Mutating a nanobody against an HMA domain-containing protein

The target is an HMA domain-containing protein, or one domain of it: MKQAFTVEGLCCAKCAAEIEEAVGRIVGCESANMAFMTKKLTIEAPEKDMERITSETERIVRRIEPKASVRRR

The starting binder is this nanobody, numbered sequentially rather than by an antibody scheme: QLQLVESGGGLVQPGGSLRLSCEASGFTLDDYFDYWYRQAPGKQRELVAFIEDDGTTNYADSVKGRFTISRDNAKNTVYLQMNSLRPEDTAIYYCAKSGLRGYEYFMYWGKGTPVTVSS

Structure prediction before any mutation:
């Protein structure tokens, strides 16, 4: 299953790369791709894991960029 | 050294109850997610419940209404109260803890405690 998210409020491409790396390490995450310019985070994971991975992703984004927000597309 | 040690597993009859404990040591931050997973023989490890850094709880559909996750920060311990146990709850139960060091995500796992629900 692939789920796309919009990540608003990132200050730079380094923050986007840090988010991509950290999200990719979440247990059950098969792939993560963060495109800074389009604000698109794409996560591939089993459907059963997607709610948990979404919660972890929101925490990771908040930790790296406290003013950023994450929305499902 | 960072450690998670589960306890409270055992043999119980259907309909019975158990309380699992997960004692953490060496963890210095208080913004972790805490998890209970289980793995039955021949099956993939599956999420049972987790509690977010802000205390929000989440449950697998198969255990909602029967299991309760809770956290006691003073004891560095996470609990899983399991009620109305069924044979399909038979598994090795693992606690886990996730957090960030700097911006790096990490997940620590316990060794597991076996639970058998059988007549």
């Amino acid at each position: 299953m692939k789920q796309a998210f919009t990540v608003e409020g990132l200050c730079c491409a380094k923050c986007a790369a840090e988010i991509e790396e950290a999200v990719g390490r979440i247990v059950g995450c098969e792939s993560a791709n963060m495109a800074f310019m389009t604000k698109k985070l794409t996560i591939e994971a089993p459907e059963k894991d997607m709610e948990r991975i979404t919660s972890e992703t929101e925490r990771i984004v908040r930790r790296i960029e406290p003013k950023a927000s994450v929305r499902r597309r | 050294q960072l450690q998670l040690v589960e306890s409270g597993g055992g043999l119980v009859q259907p309909g019975g109850s158990l309380r699992l404990s997960c004692e953490a040591s060496g963890f210095t931050l208080d913004d972790y997610f805490d998890y209970w997973y289980r793995q039955a023989p021949g099956k993939q490890r599956e999420l049972v419940a987790f509690i977010e850094d802000d205390g929000t709880t989440n449950y697998a559909d198969s255990v909602k209404g029967r299991f309760t996750i809770s956290r006691d920060n003073a004891k560095n311990t996470v609990y899983l109260q399991m009620n109305s146990l069924r044979p399909e709850d038979t598994a090795i139960y693992y606690c886990a803890k996730s957090g960030l060091r700097g911006y790096e995500y990490f997940m620590y796992w316990g060794k597991g405690t076996p639970v058998t629900v059988s007549s």

All structures here, and all gains, losses and neutral effects, are computed estimates rather than measurements.

1. What happens when the binder changes serine 98 to arginine and tyrosine 105 to valine? Both lie in its third binding loop, CDR3. Ser98 hydrogen-bonds to target Glu56 and Arg59, while Tyr105 rests against target Arg25, Ile26 and Glu56 and also hydrogen-bonds to that glutamate. The variant is far less likely to bind, by the model, so the starting design remains the parent, the best so far. No reliable pose emerges. Arginine may crowd the serine's site, and valine has neither tyrosine's reach nor its hydroxyl.

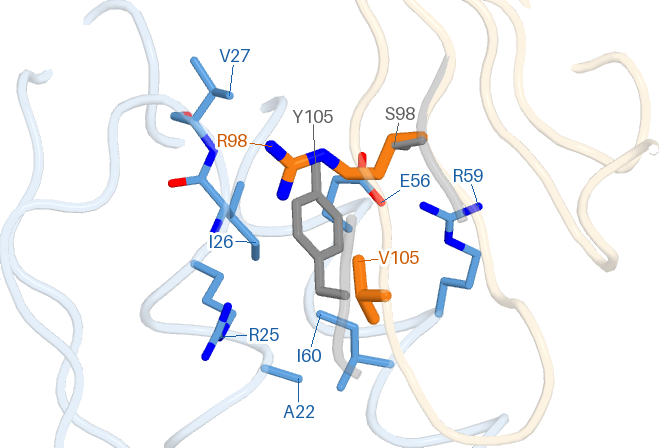
Tyrosine 105 to valine and serine 98 to arginine are overlaid on the parent's pose near target Arg25, Glu56 and Arg59, with old side chains gray, new ones orange and target residues blue. In every panel, a dashed line is a polar contact in that particular model; the discussion ignores those that don't recur across predictions.

2. How does CDR3 take tyrosine 103 to arginine with phenylalanine 106 to serine? Tyr103 lies against target Glu18 and Ile64, and Phe106 has no lasting contact. The predicted effect is negative, and the parent stays. Arg103 forms a salt bridge with target Glu18 and still touches Ile64, so the contacts do not explain the decline. Losing the ring at 106 may unsettle the loop.

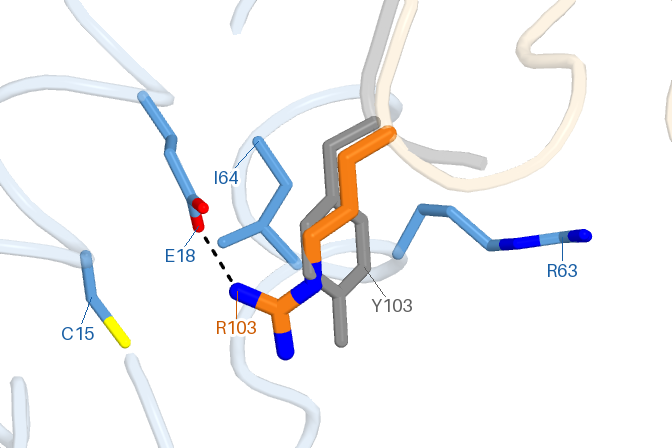
Tyrosine 103 to arginine is shown beside target Glu18 and Ile64.

3. What follows from tyrosine 35 to aspartate, glutamate 52 to aspartate, leucine 100 to phenylalanine and glutamate 104 to phenylalanine? Tyr35 touches target Arg52 and hydrogen-bonds to Glu56, and binder Glu52 hydrogen-bonds to target Ser55. Leu100 meets target Ile60 and Arg63, while Glu104 pairs with target Arg25. This set comes out far behind in the prediction and is dropped. Its placement is uncertain, but the shorter aspartates may fall short of the old hydrogen-bond partners, and phenylalanine cannot form a salt bridge.

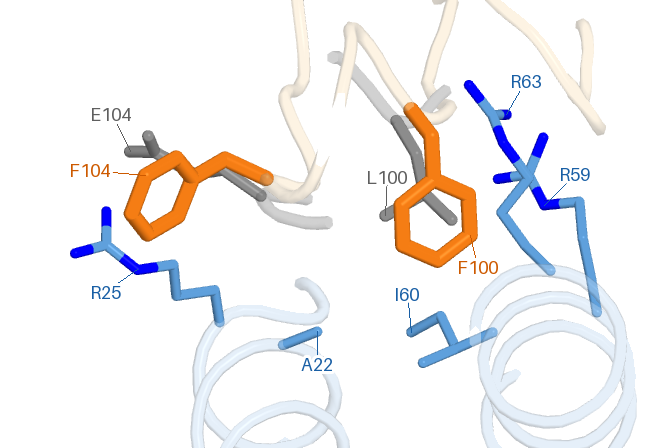
Leucine 100 to phenylalanine and glutamate 104 to phenylalanine are overlaid on the parent's pose near target Arg25, Ile60 and Arg63.

4. What about leucine 29 to glycine with methionine 107 to phenylalanine? Leu29, in CDR1, has no regular partner, and Met107, in CDR3, touches target Val27. The modelled interaction gets stronger, and both mutations enter the parent. Phe107 keeps the valine contact, and binder Leu100 now reaches target Arg59. A rigid ring may cover the hydrophobic valine better, although the glycine could also contribute.

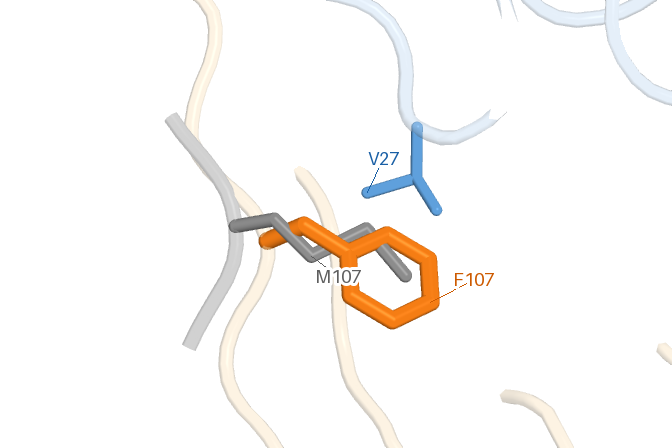
Methionine 107 to phenylalanine is shown beside target Val27.

5. How does the binder fare with aspartate 31 to tyrosine, phenylalanine 33 to glutamine, serine 98 to aspartate and tyrosine 105 to arginine? Asp31 bonds with target Arg59 and Arg63, and Phe33 covers target Ser55, Glu56 and Arg59. Ser98 and Tyr105 both hydrogen-bond to that same Glu56. The combination is expected to reduce affinity sharply and is discarded. The model finds no dependable complex, plausibly because two packing rings are gone and Asp98 would repel target Glu56.

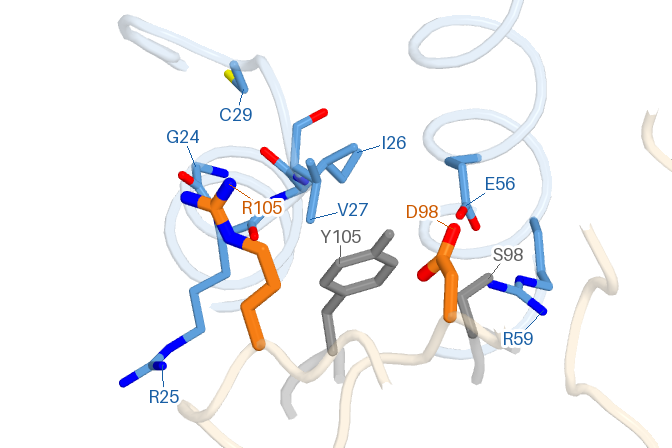
Tyrosine 105 to arginine and serine 98 to aspartate are overlaid on the parent's pose near target Arg25, Glu56 and Arg59.

6. What do tyrosine 32 to serine and tyrosine 35 to serine do in CDR1? Tyr32 only grazes target Arg59, whereas Tyr35 leans on target Arg52 and hydrogen-bonds to Glu56. By the model, this variant is less likely to bind, and the parent stands. Both serines make only glancing contact. Target Arg59 gains a salt bridge to binder Asp53 but loses a hydrogen bond to Ser98 and packing with Leu100. Ser35 is probably too short to reach target Glu56.

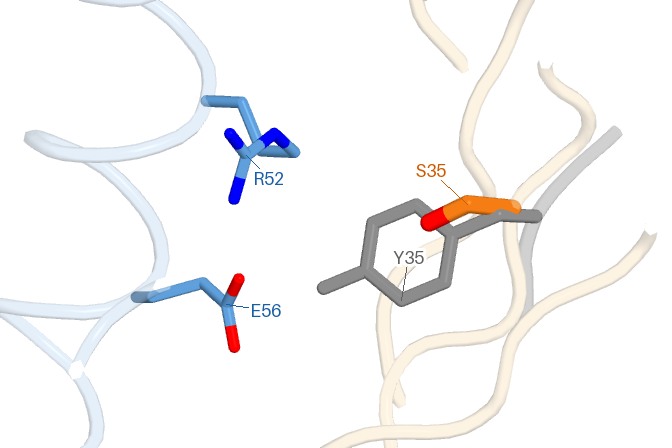
Tyrosine 35 to serine is shown with target Arg52 and Glu56.

7. What if tyrosine 32 to leucine accompanies tyrosine 103 to arginine? Tyr32 skims target Arg59, and Tyr103 rests on target Glu18 and Ile64. The pair comes out ahead in the prediction and is carried forward. Leu32 nestles against target Arg59 and Arg63. Arg103 keeps the tyrosine's packing, adding a salt bridge to target Glu18 and a hydrogen bond to the Ile64 backbone. Binder Glu52 and Asp53 gain salt bridges to target Arg59, though binder Asp31 loses its bridge and Tyr37 its hydrogen bond. Since Arg103 also appears in step 2, the accompanying changes seem to matter.

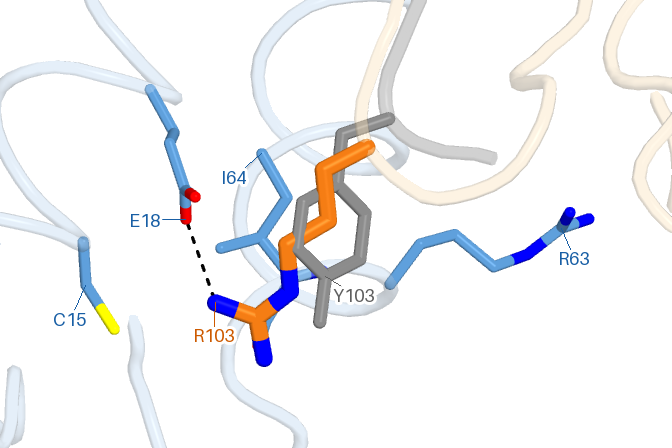
Tyrosine 103 to arginine is shown among target Cys15, Glu18, Arg63 and Ile64.

8. What comes of glycine 29 to leucine, aspartate 34 to glutamine, glycine 102 to arginine and phenylalanine 106 to tyrosine? None of these CDR1 and CDR3 residues touches the target consistently. The predicted effect is positive, so all four pass into the parent, restoring Leu29. The new residues make no steady contact either, but binder Leu32 now reaches target Ile60, and Tyr105 gains a backbone hydrogen bond with target Arg25. The benefit may be indirect, through loop shape.

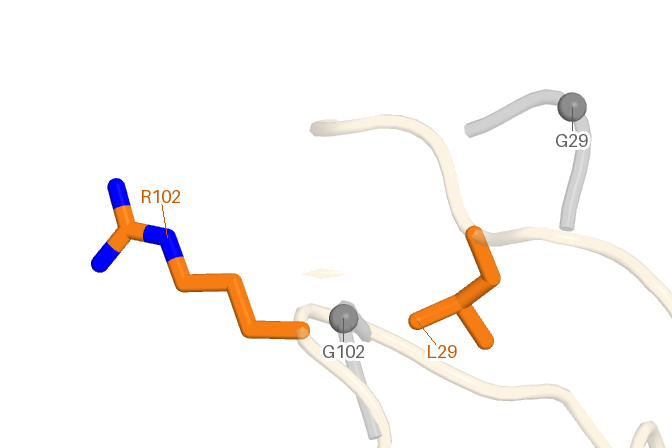
Glycine 29 to leucine and glycine 102 to arginine are shown with the earlier binder laid onto the variant's pose, with no target residue near enough to draw.

9. Where do glutamate 52 to serine and tyrosine 105 to phenylalanine lead? Binder Glu52, in CDR2, pairs with target Arg59. Tyr105 sits among target Ala22, Arg25, Ile26 and Ile60 and hydrogen-bonds to Glu56. The modelled interaction gets weaker, and neither mutation is kept. Ser52 makes no lasting contact. Phe105 retains most of the packing but no hydrogen bonds, and binder Ser98 also lets go of target Glu56. The missing hydroxyl, the missing charge or both could be responsible.

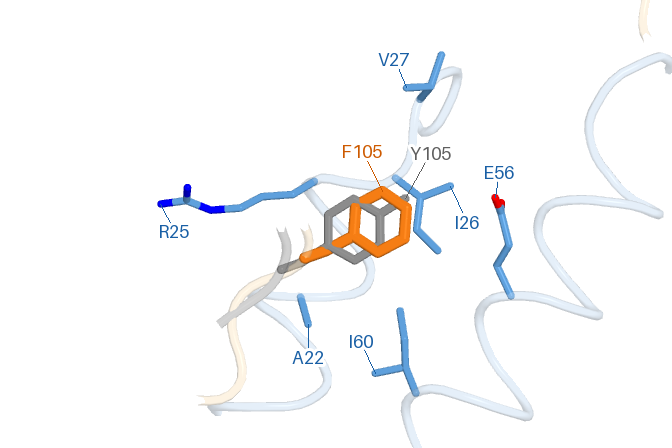
Tyrosine 105 to phenylalanine is shown among target Ala22, Arg25, Ile26, Glu56 and Ile60.

10. How does CDR3 respond to tyrosine 106 to proline and phenylalanine 107 to asparagine? Tyr106 has no steady partner, and Phe107 covers target Val27. Binding becomes much less likely, by the model, and the parent is retained. The variant cannot be placed with confidence. Proline may distort the loop's backbone, and polar asparagine is probably a poor match for valine.

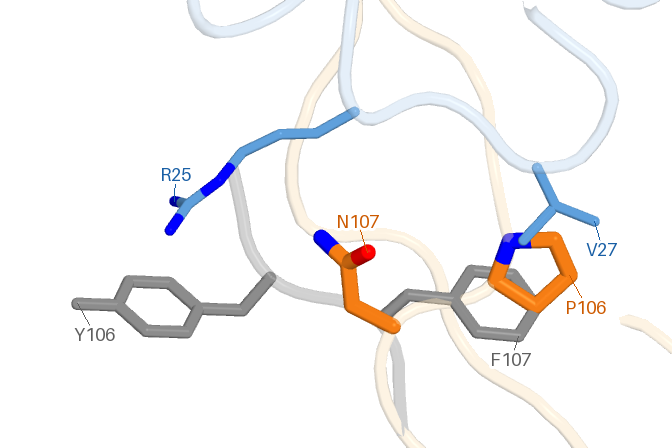
Phenylalanine 107 to asparagine and tyrosine 106 to proline are overlaid on the parent's pose near target Arg25 and Val27.

11. What results from tyrosine 35 to arginine, aspartate 53 to glutamine, glutamate 104 to threonine and tyrosine 105 to arginine? Both tyrosines hydrogen-bond to target Glu56, Asp53 forms salt bridges with target Arg59 and Arg63, and Glu104 brushes target Arg25. The predicted effect is strongly negative, leaving the parent in place. No trustworthy pose is found. Removing two acids and adding two arginines probably suits this arginine-rich surface badly.

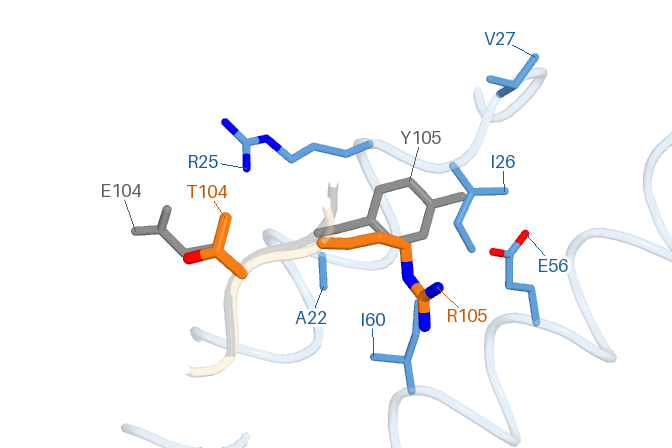
Tyrosine 105 to arginine and glutamate 104 to threonine are overlaid on the parent's pose near target Arg25, Ile26 and Glu56.

12. What is the effect of phenylalanine 33 to serine with tyrosine 105 to tryptophan? Phe33 lies across target Ser55, Glu56 and Arg59, and Tyr105 fills the site around target Ile26 and Ile60. The variant falls far behind in the prediction and is set aside. Trp105 keeps the packing and adds target Val27, and both new residues hydrogen-bond to target Glu56, but the backbone bond with target Arg25 disappears. Losing the Phe33 ring may be costly, or tryptophan may fit awkwardly.

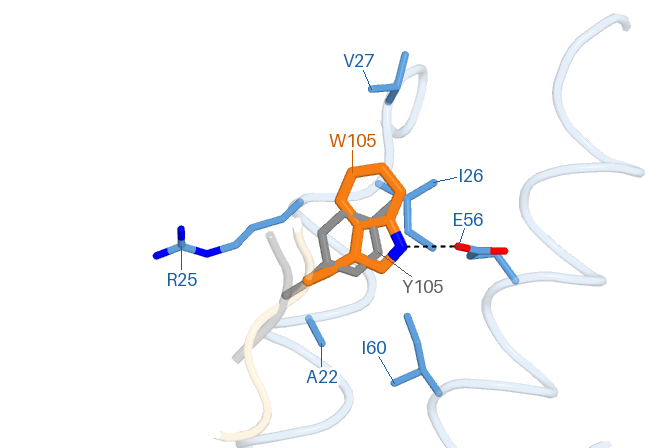
Tyrosine 105 to tryptophan is shown among target Arg25, Ile26, Val27, Glu56 and Ile60.

13. How do phenylalanine 33 to arginine, phenylalanine 50 to leucine, aspartate 53 to phenylalanine and tyrosine 105 to aspartate play out? Phe33 and Tyr105 both press on target Glu56, Phe50 touches target Arg52, and Asp53 pairs with target Arg59 and Arg63. The modelled interaction gets much weaker, so the parent continues. With no credible pose, charge repulsion is only an inference: Arg33 would sit near target Arg59, and Asp105 near target Glu56.

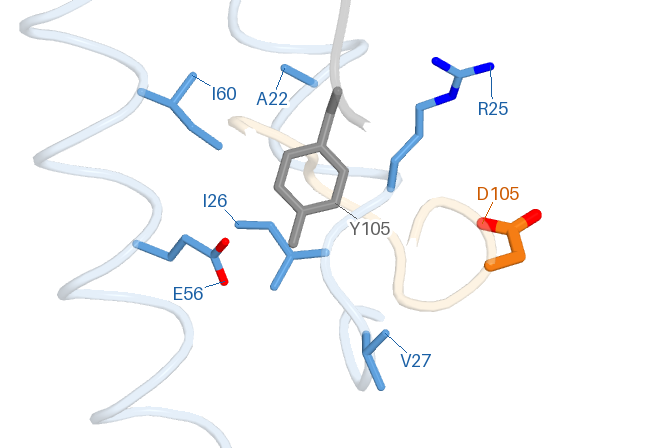
Tyrosine 105 to aspartate is overlaid on the parent's pose near target Arg25, Ile26, Glu56 and Ile60.

14. What happens with aspartate 53 to tyrosine and glutamate 104 to tryptophan? Asp53 bridges target Arg59 and Arg63, while Glu104 hardly reaches target Arg25. These mutations are expected to reduce affinity greatly and are not adopted. Tyr53 rests on target Arg59, and Trp104 on target Glu21 and Arg25. However, the salt bridges at 53 vanish, as do those from binder Glu52 and Asp54 to target Arg59. Added packing apparently cannot replace this charge network.

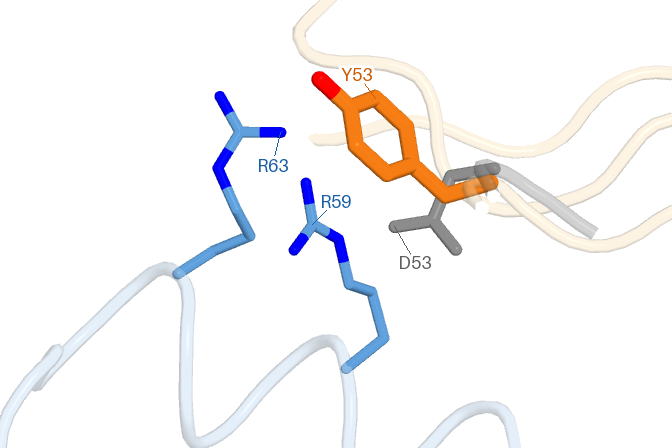
Aspartate 53 to tyrosine is shown beside target Arg59 and Arg63.

15. What do leucine 29 to glycine, aspartate 31 to proline, threonine 56 to serine and glutamate 104 to lysine bring? Binder Leu29 and Thr56 lack steady contacts, Asp31 has a backbone hydrogen bond to target Arg63, and Glu104 grazes target Arg25. The predicted effect is about neutral, and the parent is unchanged. Pro31 preserves the backbone bond, and the other three have no regular partner. Although the contacts gained in step 8 are lost, these four side chains seem to matter little here.

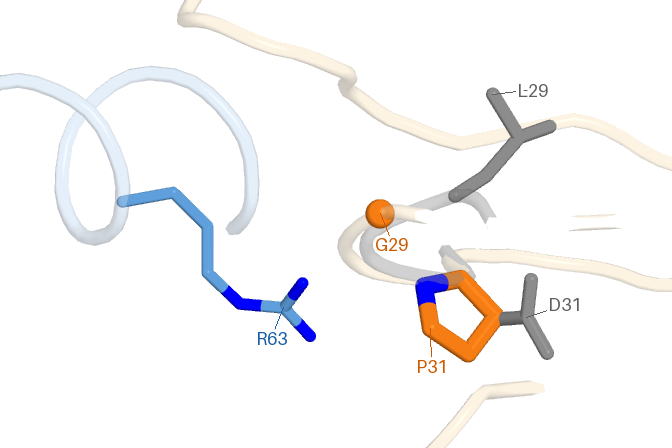
Aspartate 31 to proline and leucine 29 to glycine are shown with target Arg63.

16. How does the design do with aspartate 53 to tryptophan and arginine 103 to tyrosine? Asp53 pairs with target Arg59 and Arg63, and Arg103 bonds with target Glu18 and the Ile64 backbone. The variant comes out behind in the prediction and is not kept. Trp53 merely lies against target Arg59, and Tyr103 against target Glu18. Binder Glu52 and Asp54 again lose their salt bridges, so lost charge pairing at either site is a likely cause.

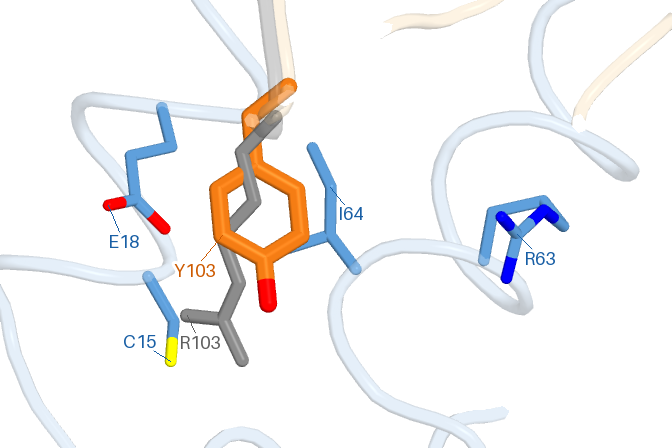
Arginine 103 to tyrosine is shown beside target Glu18 and Ile64.

17. What about glutamine 34 to glutamate with phenylalanine 107 to leucine? Gln34 has no consistent contact, and Phe107 sits on target Val27. The variant is about as likely to bind as the parent, by the model, and does not replace it. Glu34 finds no partner either, and Leu107 still meets the valine, suggesting that this contact need not be aromatic.

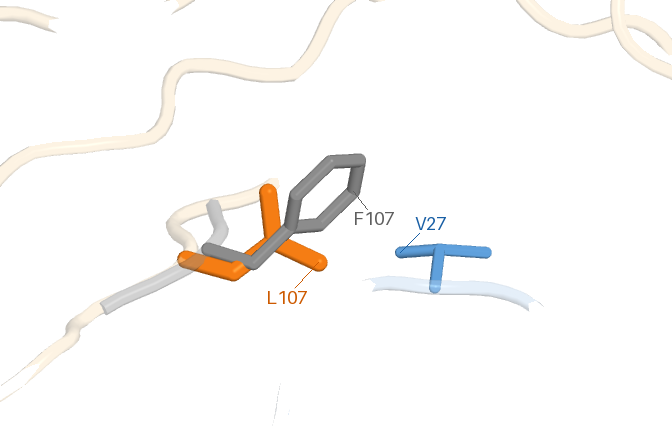
Phenylalanine 107 to leucine is shown beside target Val27.

The best design is the parent from step 8, which comes out far ahead of the start in the prediction. It carries tyrosine 32 to leucine, aspartate 34 to glutamine, glycine 102 to arginine, tyrosine 103 to arginine, phenylalanine 106 to tyrosine and methionine 107 to phenylalanine.

Its sequence is: QLQLVESGGGLVQPGGSLRLSCEASGFTLDDLFQYWYRQAPGKQRELVAFIEDDGTTNYADSVKGRFTISRDNAKNTVYLQMNSLRPEDTAIYYCAKSGLRRREYYFYWGKGTPVTVSS

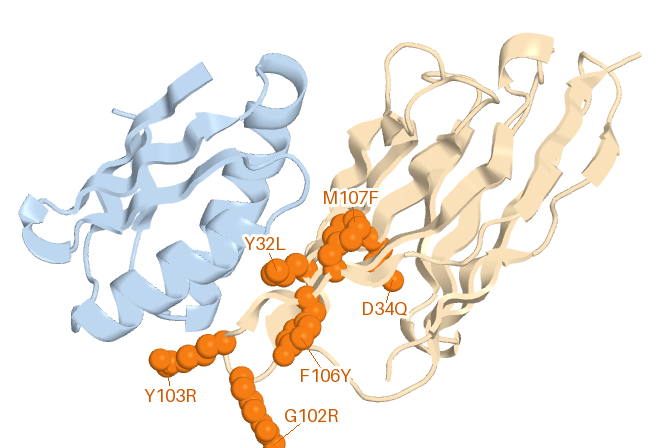
The final complex is shown with the target pale blue, the binder pale orange and side chains that differ from the start as orange spheres.

Every step combines mutations, so preferences at single positions are inferences. The predictions favor a binder that surrounds target Glu56 with hydrogen-bond donors, here Tyr35, the small Ser98 and Tyr105, while Leu32 and Phe33 supply nonpolar packing along the same target helix. Tyr105 also fills the site by target Ala22, Arg25, Ile26 and Ile60, and every variant replacing it falls behind. Around this core, they favor acids at binder positions 52 to 54 facing target Arg59 and Arg63, arginine at 103 facing target Glu18, and a hydrophobic residue at 107 over target Val27.

The predictions disfavor putting charges into that core, shrinking the binder's rings at 33 and 35, trading Asp53 for an aromatic residue, or placing serine or proline at 106. Binder positions 29, 34 and 56 appear more forgiving, as do proline at 31 and lysine at 104.